The starting design was a helical minibinder of 91 residues, and it had no reliably placed pose against its target, the UDP-N-acetylglucosamine transferase subunit ALG13. Nothing here was measured: the structures and the effects on binding are all computed predictions.

Target sequence: MSEKTVFVTVGTTSFDNLIKTVTSDSVIKELRSRNYTKILLQIGSGETEPRANSMIAIDYFRYKSSLTDAINRSHLIISHAGAGTILECLEASKPLIVVVNEQLMNNHQTELARQFHVDGYLVYCNPETLASSIRTFDPSERKSYTRGDPAKFINFVNTIMNYEF

Starting binder: DLLAVLARAFRRGIRELGVGPRVERIVDRIFDEVAREAGDDLLRQAALLWQGFQEAFATFSPRERREFRALLRHVKRDPDFARDMEEAARQ

## Variant 1: W50F

With W50F, in the binder's third helix, predicted affinity stayed about level. The phenylalanine was modelled against target E111, L112, I160, Y163 and F165, but the tryptophan had no trustworthy placement to compare it with. The starting design remained the current lead.

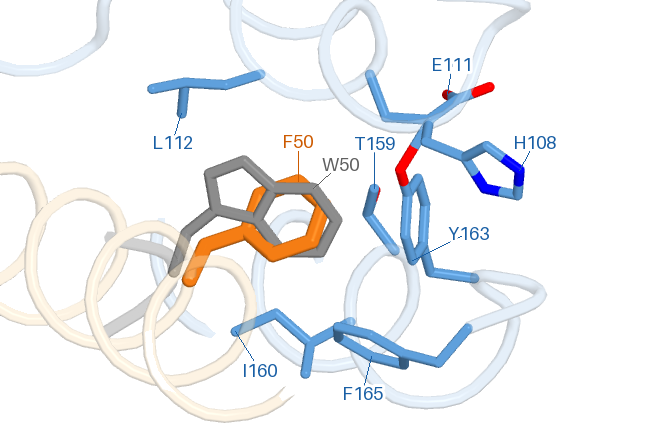
W50F near target L112, I160, Y163 and F165, with the old side chain in gray, the new one in orange and target residues in blue. Throughout, dashed lines are the polar contacts of just the one model drawn; some don't hold up in repeat predictions, and the text doesn't count them.

## Variant 2: A46D and V75Y

Relative to the current lead, A46D in helix 3 and V75Y in helix 4 together weakened predicted binding. Neither design settled into a dependable pose, so contacts could not explain the difference. Both substitutions were dropped.

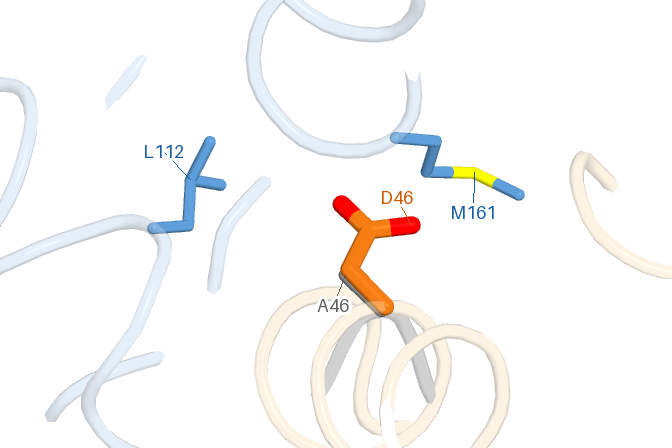
A46D near target L112 and M161, with the old binder superposed on the new pose.

## Variant 3: L43F and A46G

Next came L43F and A46G, both in helix 3, and they helped predicted binding greatly. The binder now had a defined pose. Its F43 sat among target L87, F116, Y121, Y145, K152 and F156 and made a backbone hydrogen bond with target R147, while its G46 just grazed target F153 and F156.

A phenyl ring plausibly suited that largely aromatic pocket, and losing a methyl group may have let the helix approach more closely. Neither substitution was tested alone, so the credit belonged to the pair. This variant became the current lead.

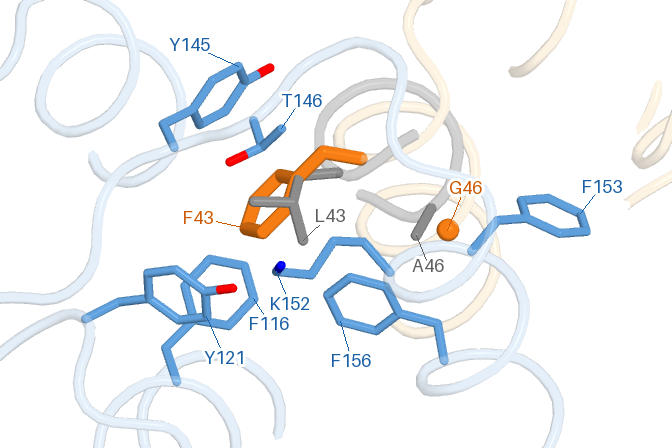
L43F and A46G among target F116, Y121, Y145, F153 and F156.

## Variant 4: A47R and W50F

For predicted binding, A47R with W50F was very harmful. Binder A47 had rested against target L87, F116 and F156, and binder W50 against target L112, T159, I160 and Y163; now the pose became uncertain. A long, charged arginine would probably fit poorly in the alanine's hydrophobic niche, although its effect was not isolated. The pair was discarded.

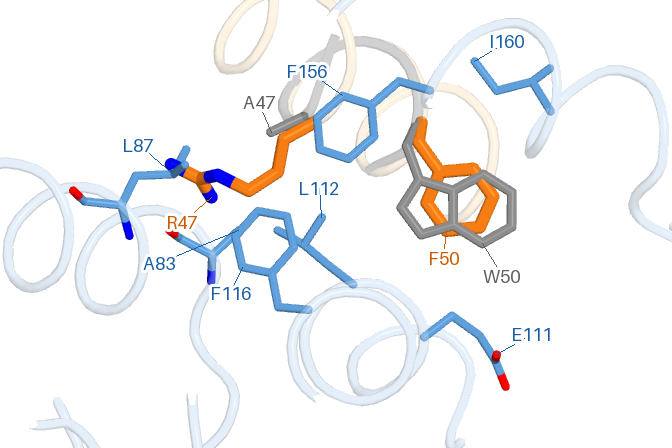
A47R and W50F near target L87, L112, F116 and F156, with the variant superposed on the earlier pose.

## Variant 5: L42F

L42F, at the start of helix 3, destabilized the modelled complex and was not kept. The phenylalanine preserved the leucine's backbone hydrogen bond to target R147 and its contacts with target G148, D149 and P150, and added target F153. Binder L49 also reached target I160, but binder F43 lost its own backbone bond to R147. The larger ring may have nudged the helix out of register with this target loop.

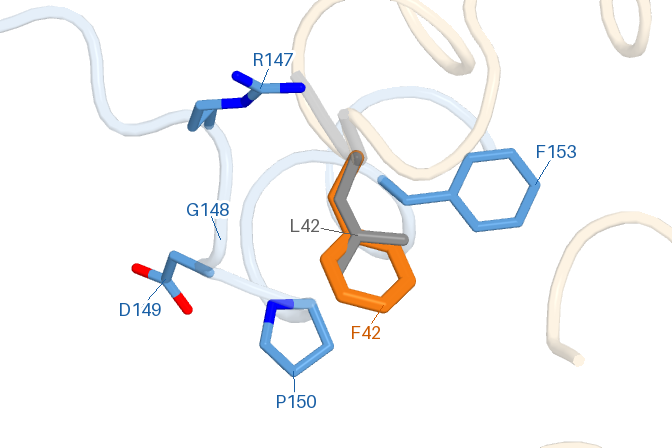
L42F beside target R147, G148, D149, P150 and F153.

## Variant 6: D41Q and W50F

With D41Q and W50F, predicted affinity fell sharply. Binder D41, in the loop before helix 3, had formed a salt bridge with target R147 and a hydrogen bond to target Y145, while binder W50 had covered the patch around target I160. The variant had no dependable pose and was set aside. Neutral glutamine cannot form that salt bridge, a possible cause, though the two substitutions were not separated.

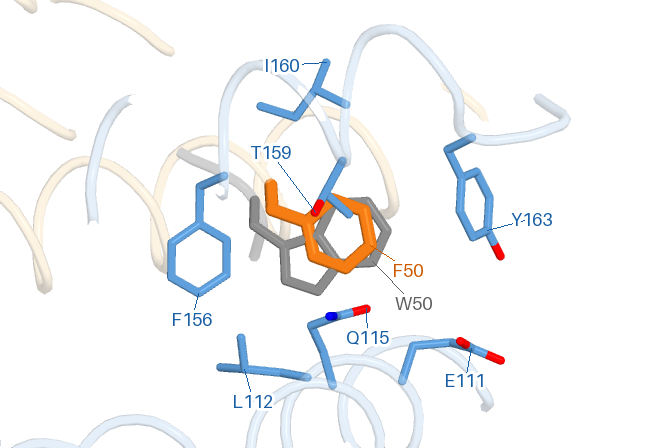
W50F near target L112, F156, T159, I160 and Y163.

## Variant 7: Q54I

Compared with the current lead, Q54I in helix 3 improved predicted binding. The glutamine had lain against target E111 and Y163; isoleucine kept Y163 and met target H108 and F165. A nonpolar side chain presumably suited those rings better, even though binder A47 lost touch with target F116 and binder E55 with target H108. The substitution was carried forward.

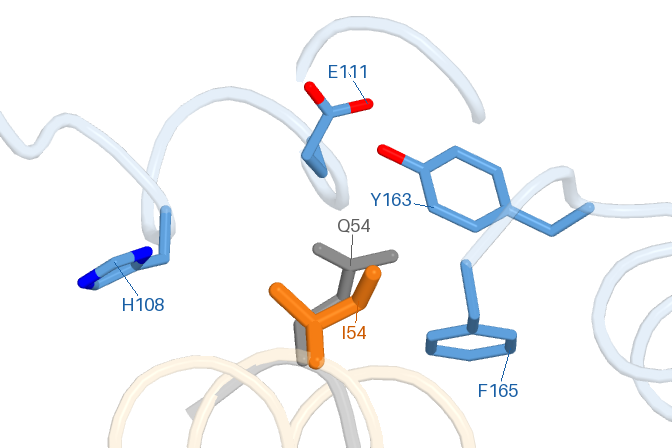
Q54I among target H108, E111, Y163 and F165.

## Variant 8: I54L and F68H

The next pair, I54L and F68H, made little difference to predicted binding. Leucine retained target H108 and Y163 and exchanged F165 for E111 and L112, while binder A47 regained target F116. In helix 4, histidine leaned on target F165 as the phenylalanine had. Both substitutions may have been tolerated, or their effects may have cancelled. Neither was retained.

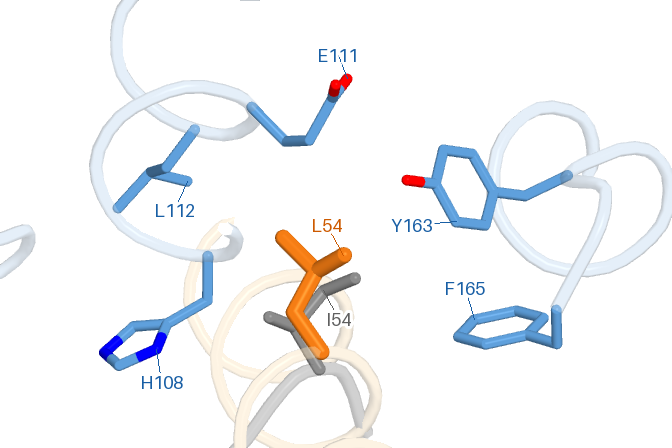
I54L among target H108, E111, L112, Y163 and F165.

## Variant 9: L48I

For binding to the target, L48I in helix 3 was predicted to be harmful. Leucine had nestled against target L87, which isoleucine only brushed. Moving the branch closer to the backbone probably left less bulk where the contact was made. The current lead kept its leucine.

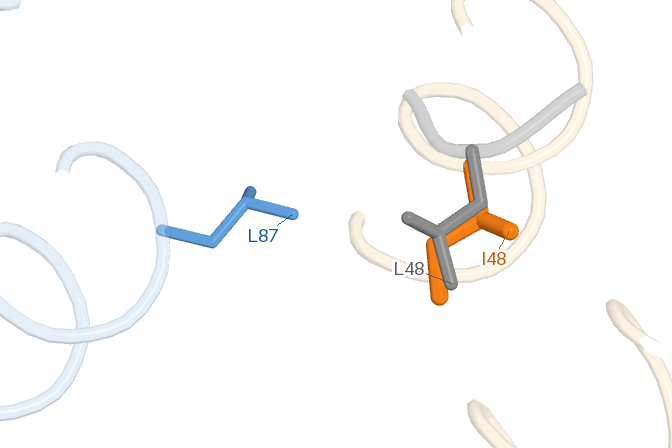
L48I beside target L87.

## Variant 10: W50F

W50F, now alone on a binder carrying F43, G46 and I54, stabilized the modelled complex. Phenylalanine held on to target L112, T159, I160 and Y163, gave up F156 and F165, and added Q115. Binder Q51 also gained contact with target L112.

The smaller ring may have seated better in this setting, an advantage not apparent on the poorly placed starting design. The result also cast suspicion on A47R and D41Q in the earlier pairs, although those variants lacked I54. F50 joined the current lead.

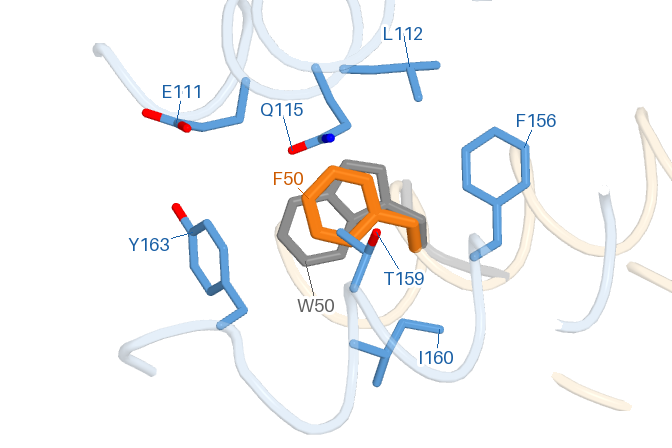
W50F among target L112, Q115, T159, I160 and Y163.

## Variant 11: L42A

With L42A, predicted affinity went down. Leucine had touched target G148, P150 and F153 and made a backbone hydrogen bond with target R147; alanine kept only G148. Binder D41 also lost its packing against target Y145, though binder L6 reached target F153. Since both a larger and a smaller residue had fared worse, leucine seemed well sized for this loop, and it stayed.

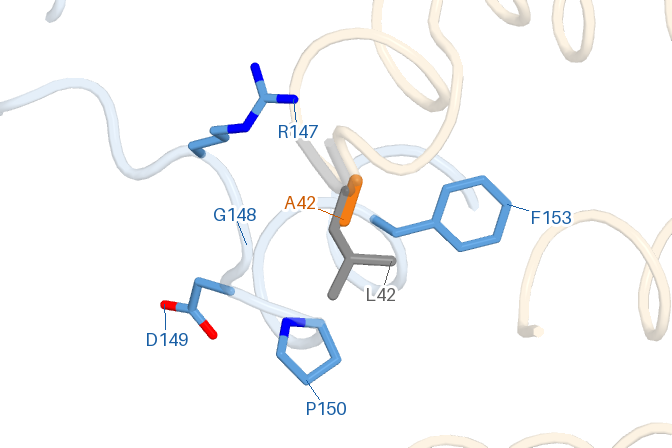
L42A beside target R147, G148, P150 and F153.

## Variant 12: F10I and L49M

Against the current lead, F10I in helix 1 and L49M in helix 3 left predicted binding about the same. Binder position 10 lost target M161 and found no lasting replacement, while position 49 moved from target F153 to I160. Elsewhere, binder L72 picked up target I160 and M161, binder F81 replaced L6 against target V157, and binder L42 left target F153. These exchanges may have balanced out, and the pair was not adopted.

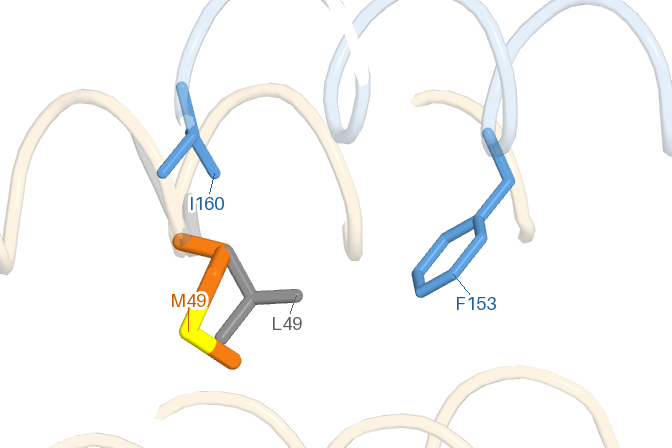
L49M near target F153 and I160.

## Variant 13: D41E

Then came D41E, which hurt predicted binding. Glutamate kept the hydrogen bond to target Y145 and remained near the like charge of target E91, but the salt bridge to target R147 disappeared, as did binder L42's backbone bond to that arginine. Some packing was gained, including binder F43 against target L90. Charge alone was apparently insufficient, with the extra methylene upsetting the local geometry. Aspartate was retained.

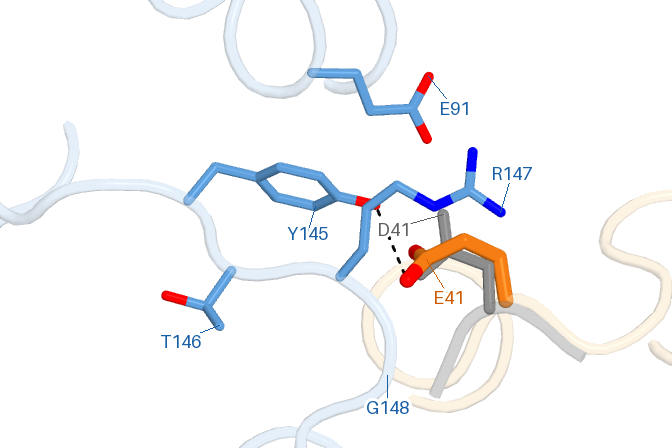
D41E near target E91, Y145 and R147.

## Variant 14: F50Q

For modelled binding, F50Q was detrimental. Glutamine kept target T159 and I160 and reached F156, but lost L112, Q115 and Y163. Binder F53 also let go of target F165, although binder F43 recovered its backbone bond to target R147. A flexible amide was probably a poor replacement for a ring on this largely hydrophobic patch, and the current lead stood.

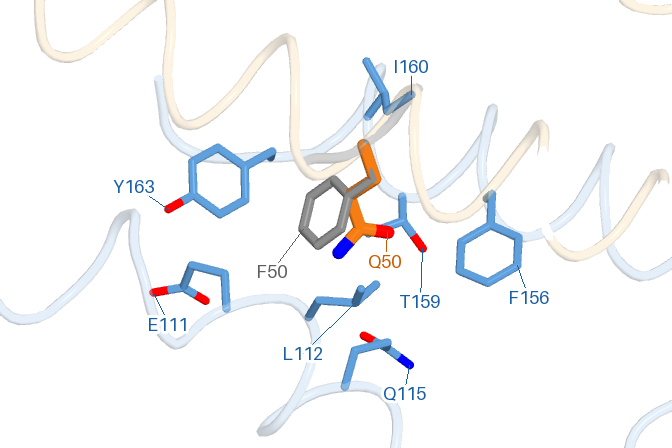
F50Q among target L112, Q115, F156, I160 and Y163.

## Variant 15: F57Y

F57Y, further along helix 3, left the complex's predicted stability essentially unchanged. Either ring rested on target F165, so the hydroxyl appeared to be tolerated. Binder F53 lost its contact with that residue and binder R69 its hydrogen bond to the same residue's backbone, at no evident net cost. The substitution was not taken forward.

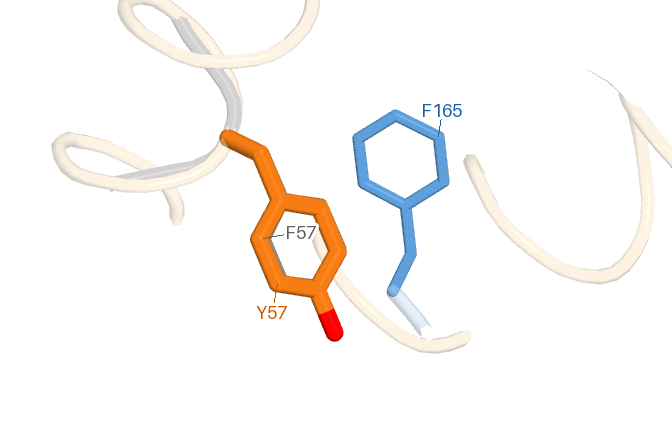
F57Y beside target F165.

## Variant 16: Q51R

With Q51R in helix 3, predicted affinity was roughly flat. Glutamine had touched target A83 and L112; arginine kept only A83, while binder E55 gained target H108. The added charge formed no salt bridge, which may be why it offered no advantage. The current lead was unchanged.

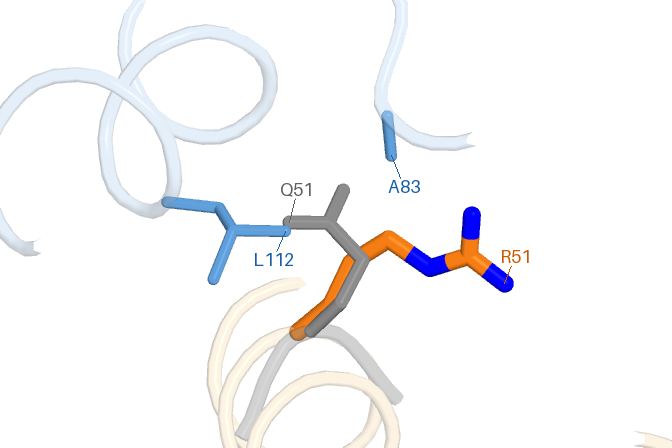
Q51R near target A83 and L112.

## The resulting design

The best design was variant 10, carrying L43F, A46G, W50F and Q54I. It was predicted to bind far better than the start, with a well-defined interface.

Final binder: DLLAVLARAFRRGIRELGVGPRVERIVDRIFDEVAREAGDDLFRQGALLFQGFIEAFATFSPRERREFRALLRHVKRDPDFARDMEEAARQ

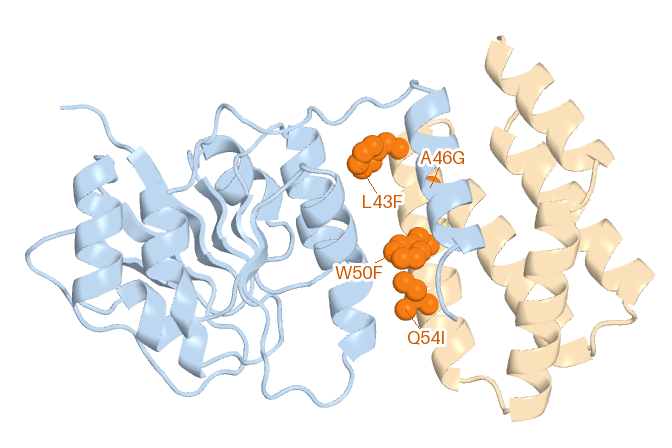
The whole final complex, with the target in pale blue, the binder in pale orange and the side chains that differ from the start as orange spheres.

## What the target wanted

The predictions favored a binder whose third helix laid nonpolar side chains along the target. At one end, this meant phenylalanine at binder position 43, in the pocket lined by target F116, Y121, Y145 and F156, together with glycine at 46. Further along, they favored phenylalanine at 50 against target L112, I160 and Y163, and an aliphatic residue such as isoleucine at 54 near target H108 and F165. Binder helices 1 and 4 supplied flanking contacts.

Shape mattered as much as chemical class. The predictions preferred aspartate at binder position 41 for the salt bridge to target R147, leucine at 42 against the adjoining loop, and leucine at 48 against target L87. They argued against lengthening the acid at 41, enlarging or shrinking 42, shifting the branch at 48, or putting a polar amide at 50. More tentatively, since the evidence came from paired substitutions, they also argued against neutralizing 41 or replacing the small alanine at 47 with a bulky, charged residue.